Q: The target is a plectin-like protein from Rhincodon typus, possibly a single domain of it: MEPENSSKRLYKDTAREAQQLEVFERWINYHLEKRQLSRRSVNVLQDLQDGEFFIIFLEALTGDLLPRITGLWFLLTFFTYWRRKWNLEIAFTYLEQQQINLGNISINEILSGNPDVILQLMGNLVAHYEVIIPEQGYSLKQQTVFI

The starting design is a 94-residue minibinder: RRRRRRRRRRELLDEINEVFDDAEERFGEVDEKQREIIQEAREGADLDEEEKKKKRPYTKARLDALRDEFEDVGETADAKLLALVDKLEEVDDD

Backbone model:
């Protein structure tokens, strides 16, 4: 008897994660486009750990302005850690003020690129700010729903 | 003359290292101030919602001012570094 059950579980979990990432990417890019920003997410996991991109996205999502570090200076490329840490601290503080449950997610877990933590964070953001349309071939016809 | 050039070159390289060390220290100080501002905001979590709304613009203004300090640290360090690199190139061209 082949271990098909284990292979099916792994494949199904990977496919669902890829589908989630695609939905999150489309959601992010919809809000950026709506604000007429040229910035786009191409790798959600990396883009959220950047900090600056995360704040740009939160600004697009909410219309609020957050005090991010833009990181344009030569020396700041050597101090990427401080820039990313500043921006992630601002993002997390903002989300706490919006009463989003961040649980025990730490800035260090985001900085290290932990995919489970980043996906959990994205799910909490979507639940708070928008409704995701199920992939059952439906889209809501219009209005306040992203899809 | 050669001895004087080598000594000046070494002094400039030491100054460049000091720019990096000072910038690292200053960024750490800004990070500490950021955490203090955030901690103060968190300690106000028991306030009613009306008081929290009043405090949010104040906390944001403090973070905006501190962000300006962060960027000033970077701008100042960049200016010092570029000036030192220019001086180092002048020494090497002699």
């Amino acid at each position: 008897m082949e271990p098909e059950n284990s292979s099916k579980r792994l494949y199904k979990d990977t496919a669902r994660e890829a589908q989630q990432l695609e939905v999150f990417e489309r959601w992010i890019n919809y809000h950026l486009e709506k604000r007429q920003l040229s910035r786009r997410s191409v790798n959600v996991l990396q883009d959220l750990q950047d900090g600056e991109f995360f704040i740009i996205f939160l600004e697009a999502l909410t219309g609020d302005l957050l005090p991010r570090i833009t990181g344009l200076w030569f020396l700041l490329t050597f101090f990427t850690y401080w820039r990313r840490k500043w921006n992630l601290e601002i993002a997390f503080t903002y989300l706490e003020q919006q009463q989003i449950n961040l649980g025990n997610i730490s800035i260090n877990e985001i900085l290290s690129g932990n995919p489970d933590v980043i996906l959990q964070l994205m799910g909490n953001l979507v639940a708070h700010y928008e409704v995701i349309i199920p992939e059952q071939g439906y889209s809501l016809k219009q209005q306040t729903v992203f899809i | 003359r050669r001895r004087r050039r080598r000594r000046r070159r070494r002094e400039l390289l030491d100054e460049i290292n000091e720019v990096f060390d000072d910038a690292e220290e200053r960024f750490g100080e800004v990070d500490e101030k950021q955490r203090e501002i955030i901690q103060e905001a968190r300690e106000g979590a028991d306030l009613d919602e009306e008081e929290k709304k009043k405090k949010r613009p104040y906390t944001k203004a403090r973070l905006d001012a501190l962000r300006d300090e962060f960027e000033d640290v970077g701008e100042t360090a960049d200016a010092k570094l570029l000036a030192l690199v220019d001086k180092l190139e002048e020494v090497d061209d002699d």

Where do they meet?

A: Two binder helices lie against a target helix carrying W82, K85, W86, E89 and E96, and against loops that include P67, I69, F74, F78 and F79. The surface is rich in aromatic rings, with charged residues along the helix. All structures and binding effects here are model predictions, and none is an experimental finding. Each mutant is compared with the template, meaning the best design so far.

Q: What does R56→Y do in the binder's second helix?

A: It is predicted to be neutral. The arginine only grazes target Q97, whereas the tyrosine rests against target V145 and F146, near the end of that chain. Those nonpolar neighbours suit a ring but bring no evident benefit, so the starting design remains the template.

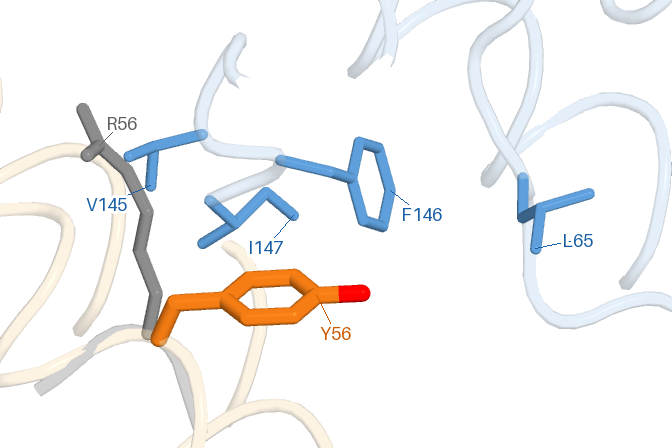
R56→Y near target V145 and F146, with the old binder laid onto the new pose, the old side chain gray, the new one orange and target residues blue. The close-ups each come from a single predicted structure, whose polar contacts are dashed; the text follows the consensus of the predictions, so the two can differ.

Q: How about F20→Q/G74→Q, one change in each helix?

A: This mutant outperforms the template in silico and replaces it. Binder F20 lies against target F78 and F79, and the glutamine keeps only F78. Binder G74 has no lasting contact, while Q74 reaches target L72. That added reach may help, as may glutamine's greater preference for a helix than glycine's, but neither change is tested alone, so the credit stays with the pair.

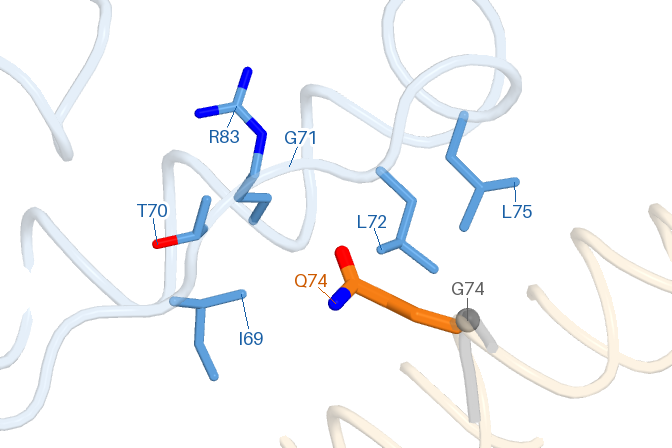
G74→Q with the surrounding target residues, including I69, L72 and L75.

Q: And R56→Y on this new template?

A: Again there is no predicted gain or loss. Here arginine and tyrosine both lean on target I147, so the ring merely takes over an existing contact. R56 stays.

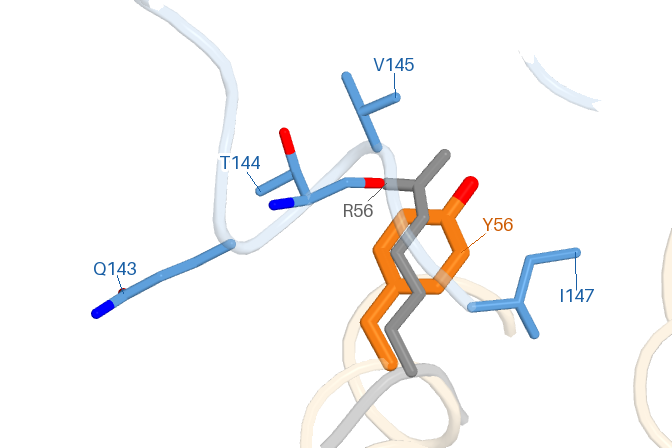
R56→Y beside target V145 and I147.

Q: What comes of D31→F/L82→M?

A: The pair is predicted to be deleterious and is dropped. Binder D31, in the first helix, touches target W82 and forms a salt bridge with K85, though it also sits near the like charge of E89. Phenylalanine touches target W82, K85 and W86 but cannot pair with a charge. In the second helix, M82 meets target F74 more fully than leucine does. The lost salt bridge may outweigh the added nonpolar contact, although either change could be responsible.

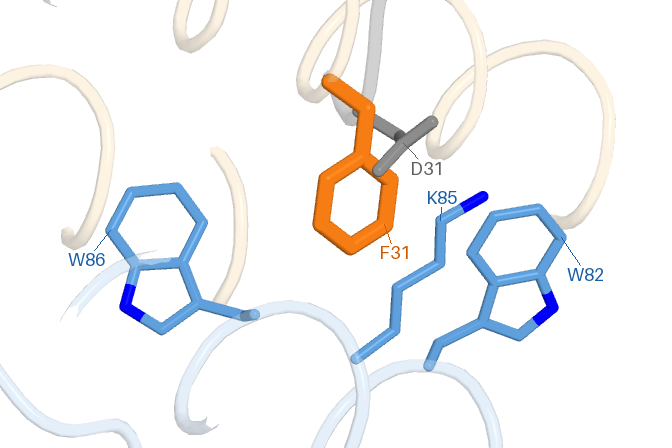
D31→F with target W82, K85 and W86.

Q: What about L66→I in the second helix?

A: It brings a large predicted loss. Binder L66 rests on target W86, and with isoleucine the complex can no longer be modelled with confidence, leaving no new contacts to interpret. Isoleucine is the same size but branches next to the backbone, which may fit the indole ring or the helix less well. The template keeps leucine.

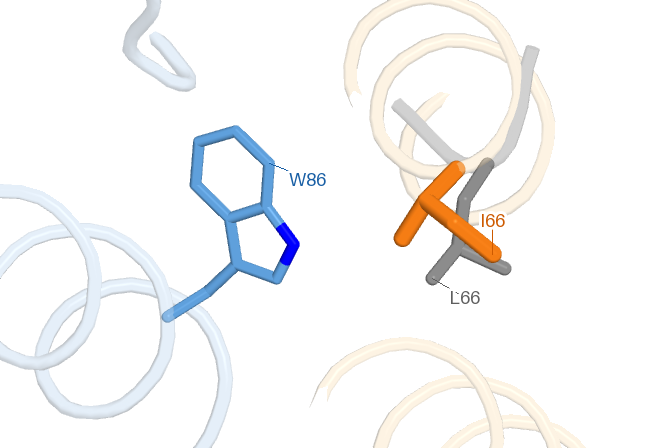
L66→I next to target W86.

Q: How does Q34→R fare in the first helix?

A: It is predicted to be severely damaging. Binder Q34 lies against target W86 and E89 and hydrogen-bonds to the W86 backbone. The arginine mutant has no reliable modelled placement. Although target E89 might seem a natural partner, a long, charged side chain may be hard to accommodate here, with target K85 nearby. Q34 is retained.

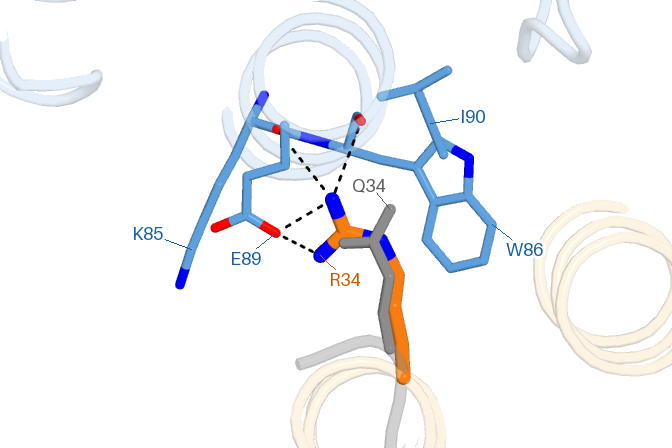
Q34→R among target K85, W86, E89 and I90.

Q: And G28→P, also in the first helix?

A: That is predicted to be tolerated. The glycine scarcely reaches target W82, while the proline ring sits against it. Proline usually strains a helix, which could offset the extra contact, but the contacts do not settle this. The template is unchanged.

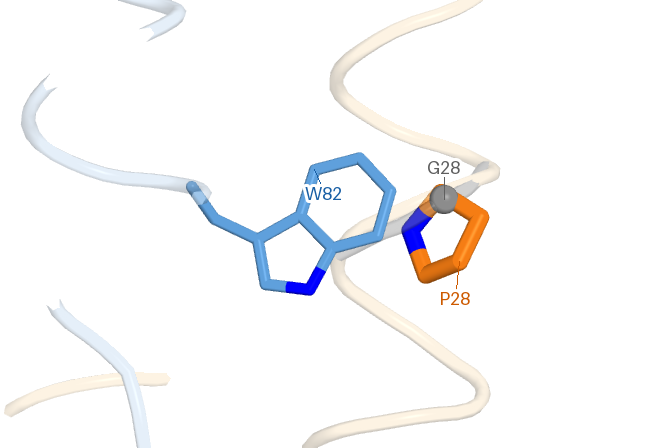
G28→P beside target W82.

Q: What happens with E71→D in the second helix?

A: The predicted effect is neutral. The shorter aspartate keeps the charge but almost loses the glutamate's contact with target I69, while binder D78 picks up target L76. Close contact from position 71 seems dispensable, and E71 stays.

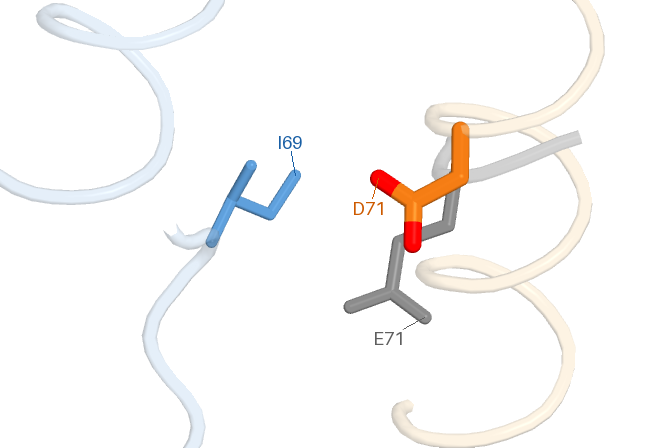
E71→D next to target I69.

Q: What does D64→F do in that helix?

A: It yields a predicted gain and becomes the template. The aspartate only brushes target P67, whereas phenylalanine spreads over target L65, L66 and P67. A broad nonpolar ring plausibly suits this leucine and proline loop better than a small charged group. Other contacts shift too: binder L63 moves from target F146 to I90, binder T59 leaves target I147, and binder L81 meets target F78.

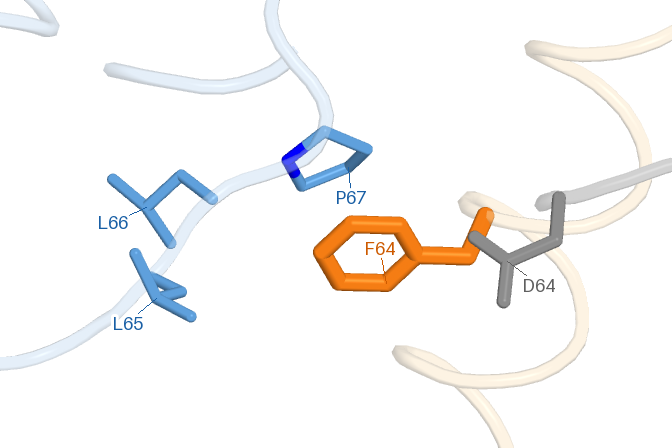
D64→F against target L65, L66 and P67.

Q: How about Q34→D/V85→A?

A: This mutant underperforms by a wide margin in silico and is discarded. Binder D34 loses the glutamine's contacts with target W86 and places a negative charge near target E89, as binder D31 now does too. Binder A85, in the second helix, gives up the valine's contact with target F74, and binder E24 loses its hydrogen bond to target W82. New contacts from binder R42 to target E96 and binder T59 to target Q97 do not compensate. Repulsion is a plausible cause, but the alanine may share the blame.

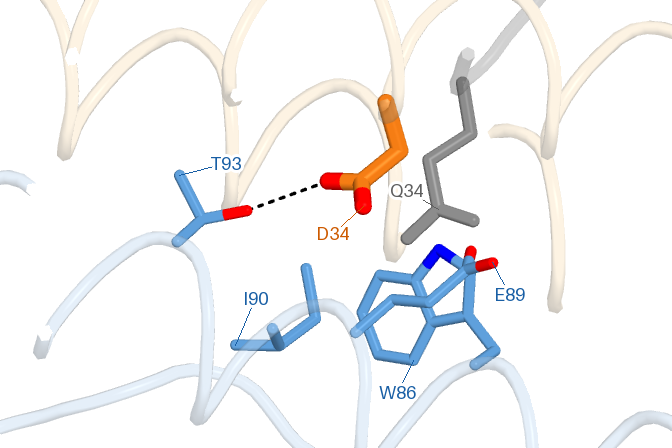
Q34→D with target W86, E89, I90 and T93.

Q: What is the result of F64→R?

A: A predicted loss, so F64 stays. Arginine retains only a faint touch on target P67 and lets go of target L65 and L66, while binder D31 comes near the like charge of target E89. Length alone apparently cannot replace a nonpolar face on this loop.

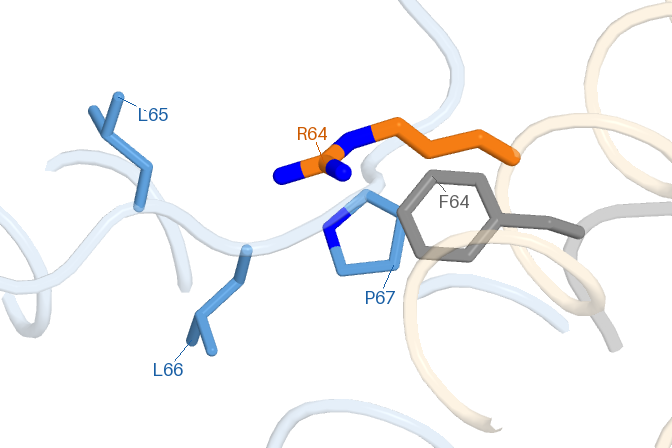
F64→R beside target L65, L66 and P67.

Q: And R56→I?

A: It is predicted to be tolerated, without displacing the template. Here binder R56 touches target Q97 and hydrogen-bonds to its backbone. Isoleucine keeps the touch but cannot make the bond. With tyrosine also neutral, this position appears to ask little of its side chain.

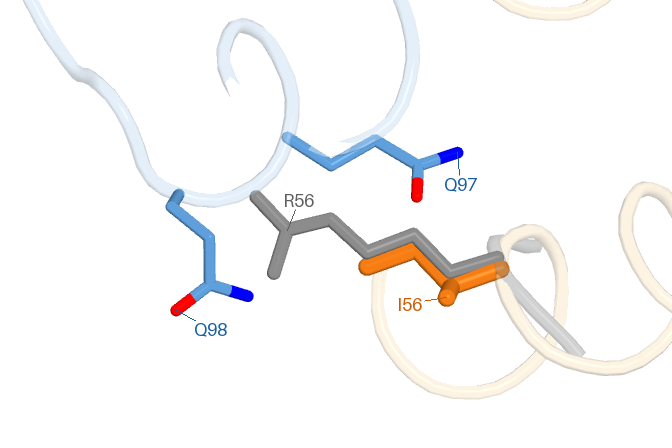
R56→I near target Q97 and Q98.

Q: What about F27→L/F70→V, one in each helix?

A: Together they are predicted to be damaging, and both phenylalanines stay. Binder L27 preserves the contacts with target F79 and W82 and adds F78. Binder V70 keeps target I69 and W82 but loses R83 and W86. Binder E24 and D31 also come away from target W82, with E24 turning to target F78, although binder V30 gains W82. Smaller side chains probably fill the space around the tryptophans less well, but the effects of the two changes cannot be separated.

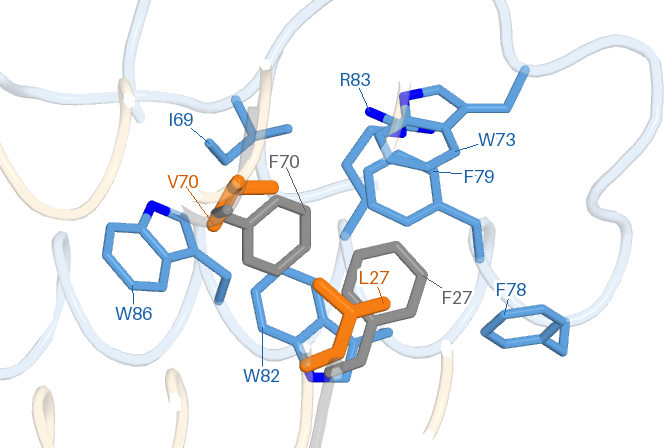
F27→L/F70→V among target I69, F78, F79, W82, R83 and W86.

Q: How does F64→A compare?

A: It underperforms the template in silico and is not kept. Alanine makes no persistent contact with the target, and binder T59 and L63 return to target I147 and F146. Since aspartate, arginine and alanine all trail phenylalanine, the benefit likely comes from covering the loop rather than just removing a charge.

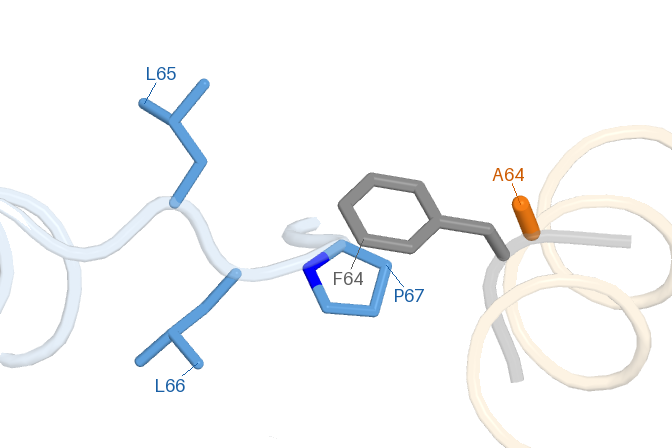
F64→A near target L65, L66 and P67.

Q: What does Q34→L do?

A: Leucine is predicted to be neutral, so glutamine remains. It still lies against target W86 and E89 without the backbone hydrogen bond, and binder D31 again approaches target E89. The bond therefore looks replaceable. Taken with the arginine and aspartate mutants, this suggests that position 34 favors an uncharged, medium-sized side chain.

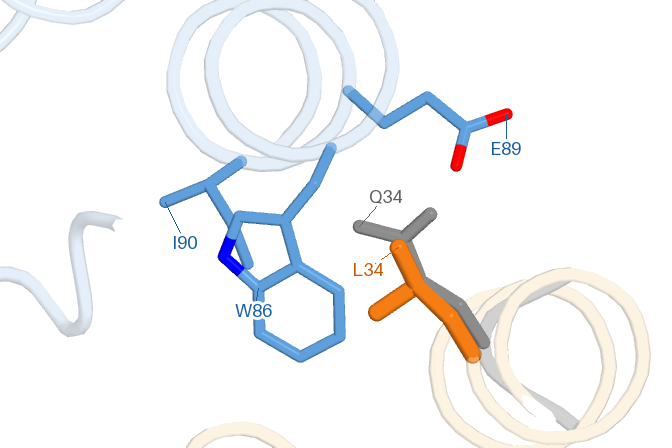
Q34→L with target W86, E89 and I90.

Q: And its neighbour, with R35→Q?

A: This change is predicted to be beneficial and joins the template. Binder R35 holds a positive charge close to target K85. Glutamine removes that pairing and hydrogen-bonds to target E89. A neutral amide seems well suited to a spot flanked by opposite charges, and both the relief and the new bond may contribute.

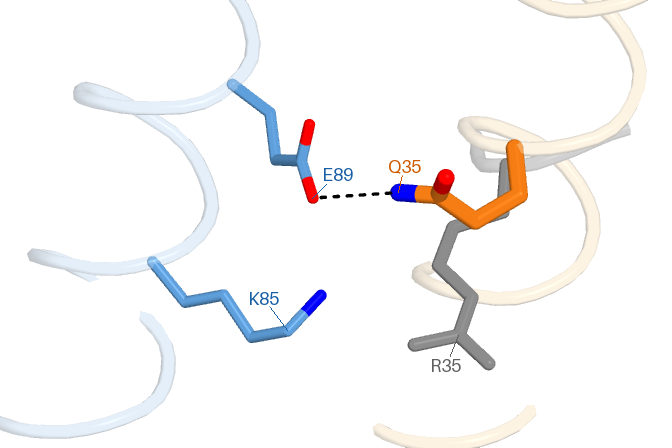
R35→Q near target K85 and E89.

Q: What comes of E75→Q in the second helix?

A: It makes no appreciable difference in silico. Binder E75 touches target W73 in the starting design, but on this template neither it nor glutamine holds a contact. Removing the charge appears to matter little, and E75 stays.

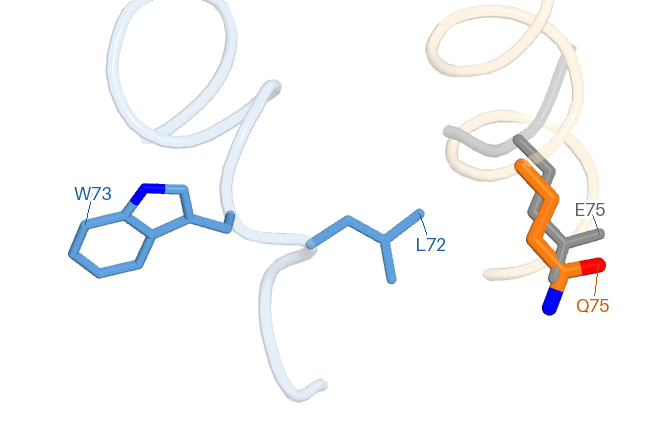
E75→Q near target L72 and W73.

Q: How about E24→D in the first helix?

A: It is predicted to be tolerated but is not adopted. Aspartate keeps the hydrogen bond to target W82 while losing the glutamate's broader contact with it. Elsewhere, binder L81 meets target F79 and binder V85 meets target F74. Either acid seems able to serve as the tryptophan's partner.

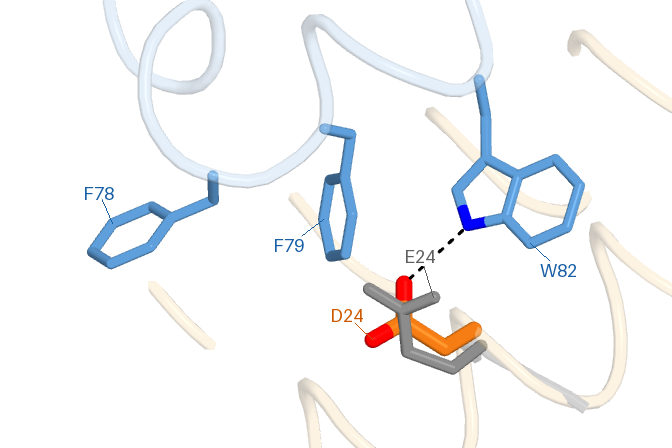
E24→D with target F78, F79 and W82.

Q: Which design is best overall?

A: The one carrying F20→Q/R35→Q/D64→F/G74→Q. It far outperforms the starting design in silico, and its interface is predicted with confidence, although the contact between binder Q74 and target L72 does not persist in it.

Its sequence is: RRRRRRRRRRELLDEINEVQDDAEERFGEVDEKQQEIIQEAREGADLDEEEKKKKRPYTKARLFALRDEFEDVQETADAKLLALVDKLEEVDDD

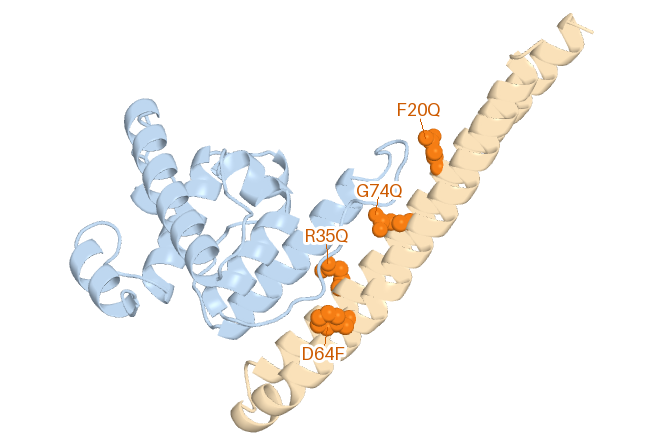
The whole final complex, with the target pale blue, the binder pale orange and the side chains that differ from the start as orange spheres.

Q: What does this target want from a binder?

A: The predictions favor nonpolar cover for target W82 and W86, supplied by binder F27, V30, L66 and F70, and a large nonpolar side chain, here binder F64, over the target loop from L65 to P67. They favor an uncharged, medium-sized residue at binder 34 and a neutral hydrogen-bonding one at 35, facing target E89. The best design also keeps an acid at binder 24 for target W82, salt bridges from binder D31 to target K85 and binder R42 to target E96, and glutamines at binder 20 and 74, supported only as a pair. Binder positions 28, 56, 71 and 75 accept the changes tried.

The predictions disfavor isoleucine at binder 66, arginine at 34 or 35, and small or charged residues at 64. With less certainty, because the evidence comes from paired changes, they also argue against aspartate at binder 34, giving up the salt bridge at 31, and shrinking the rings at 27 and 70.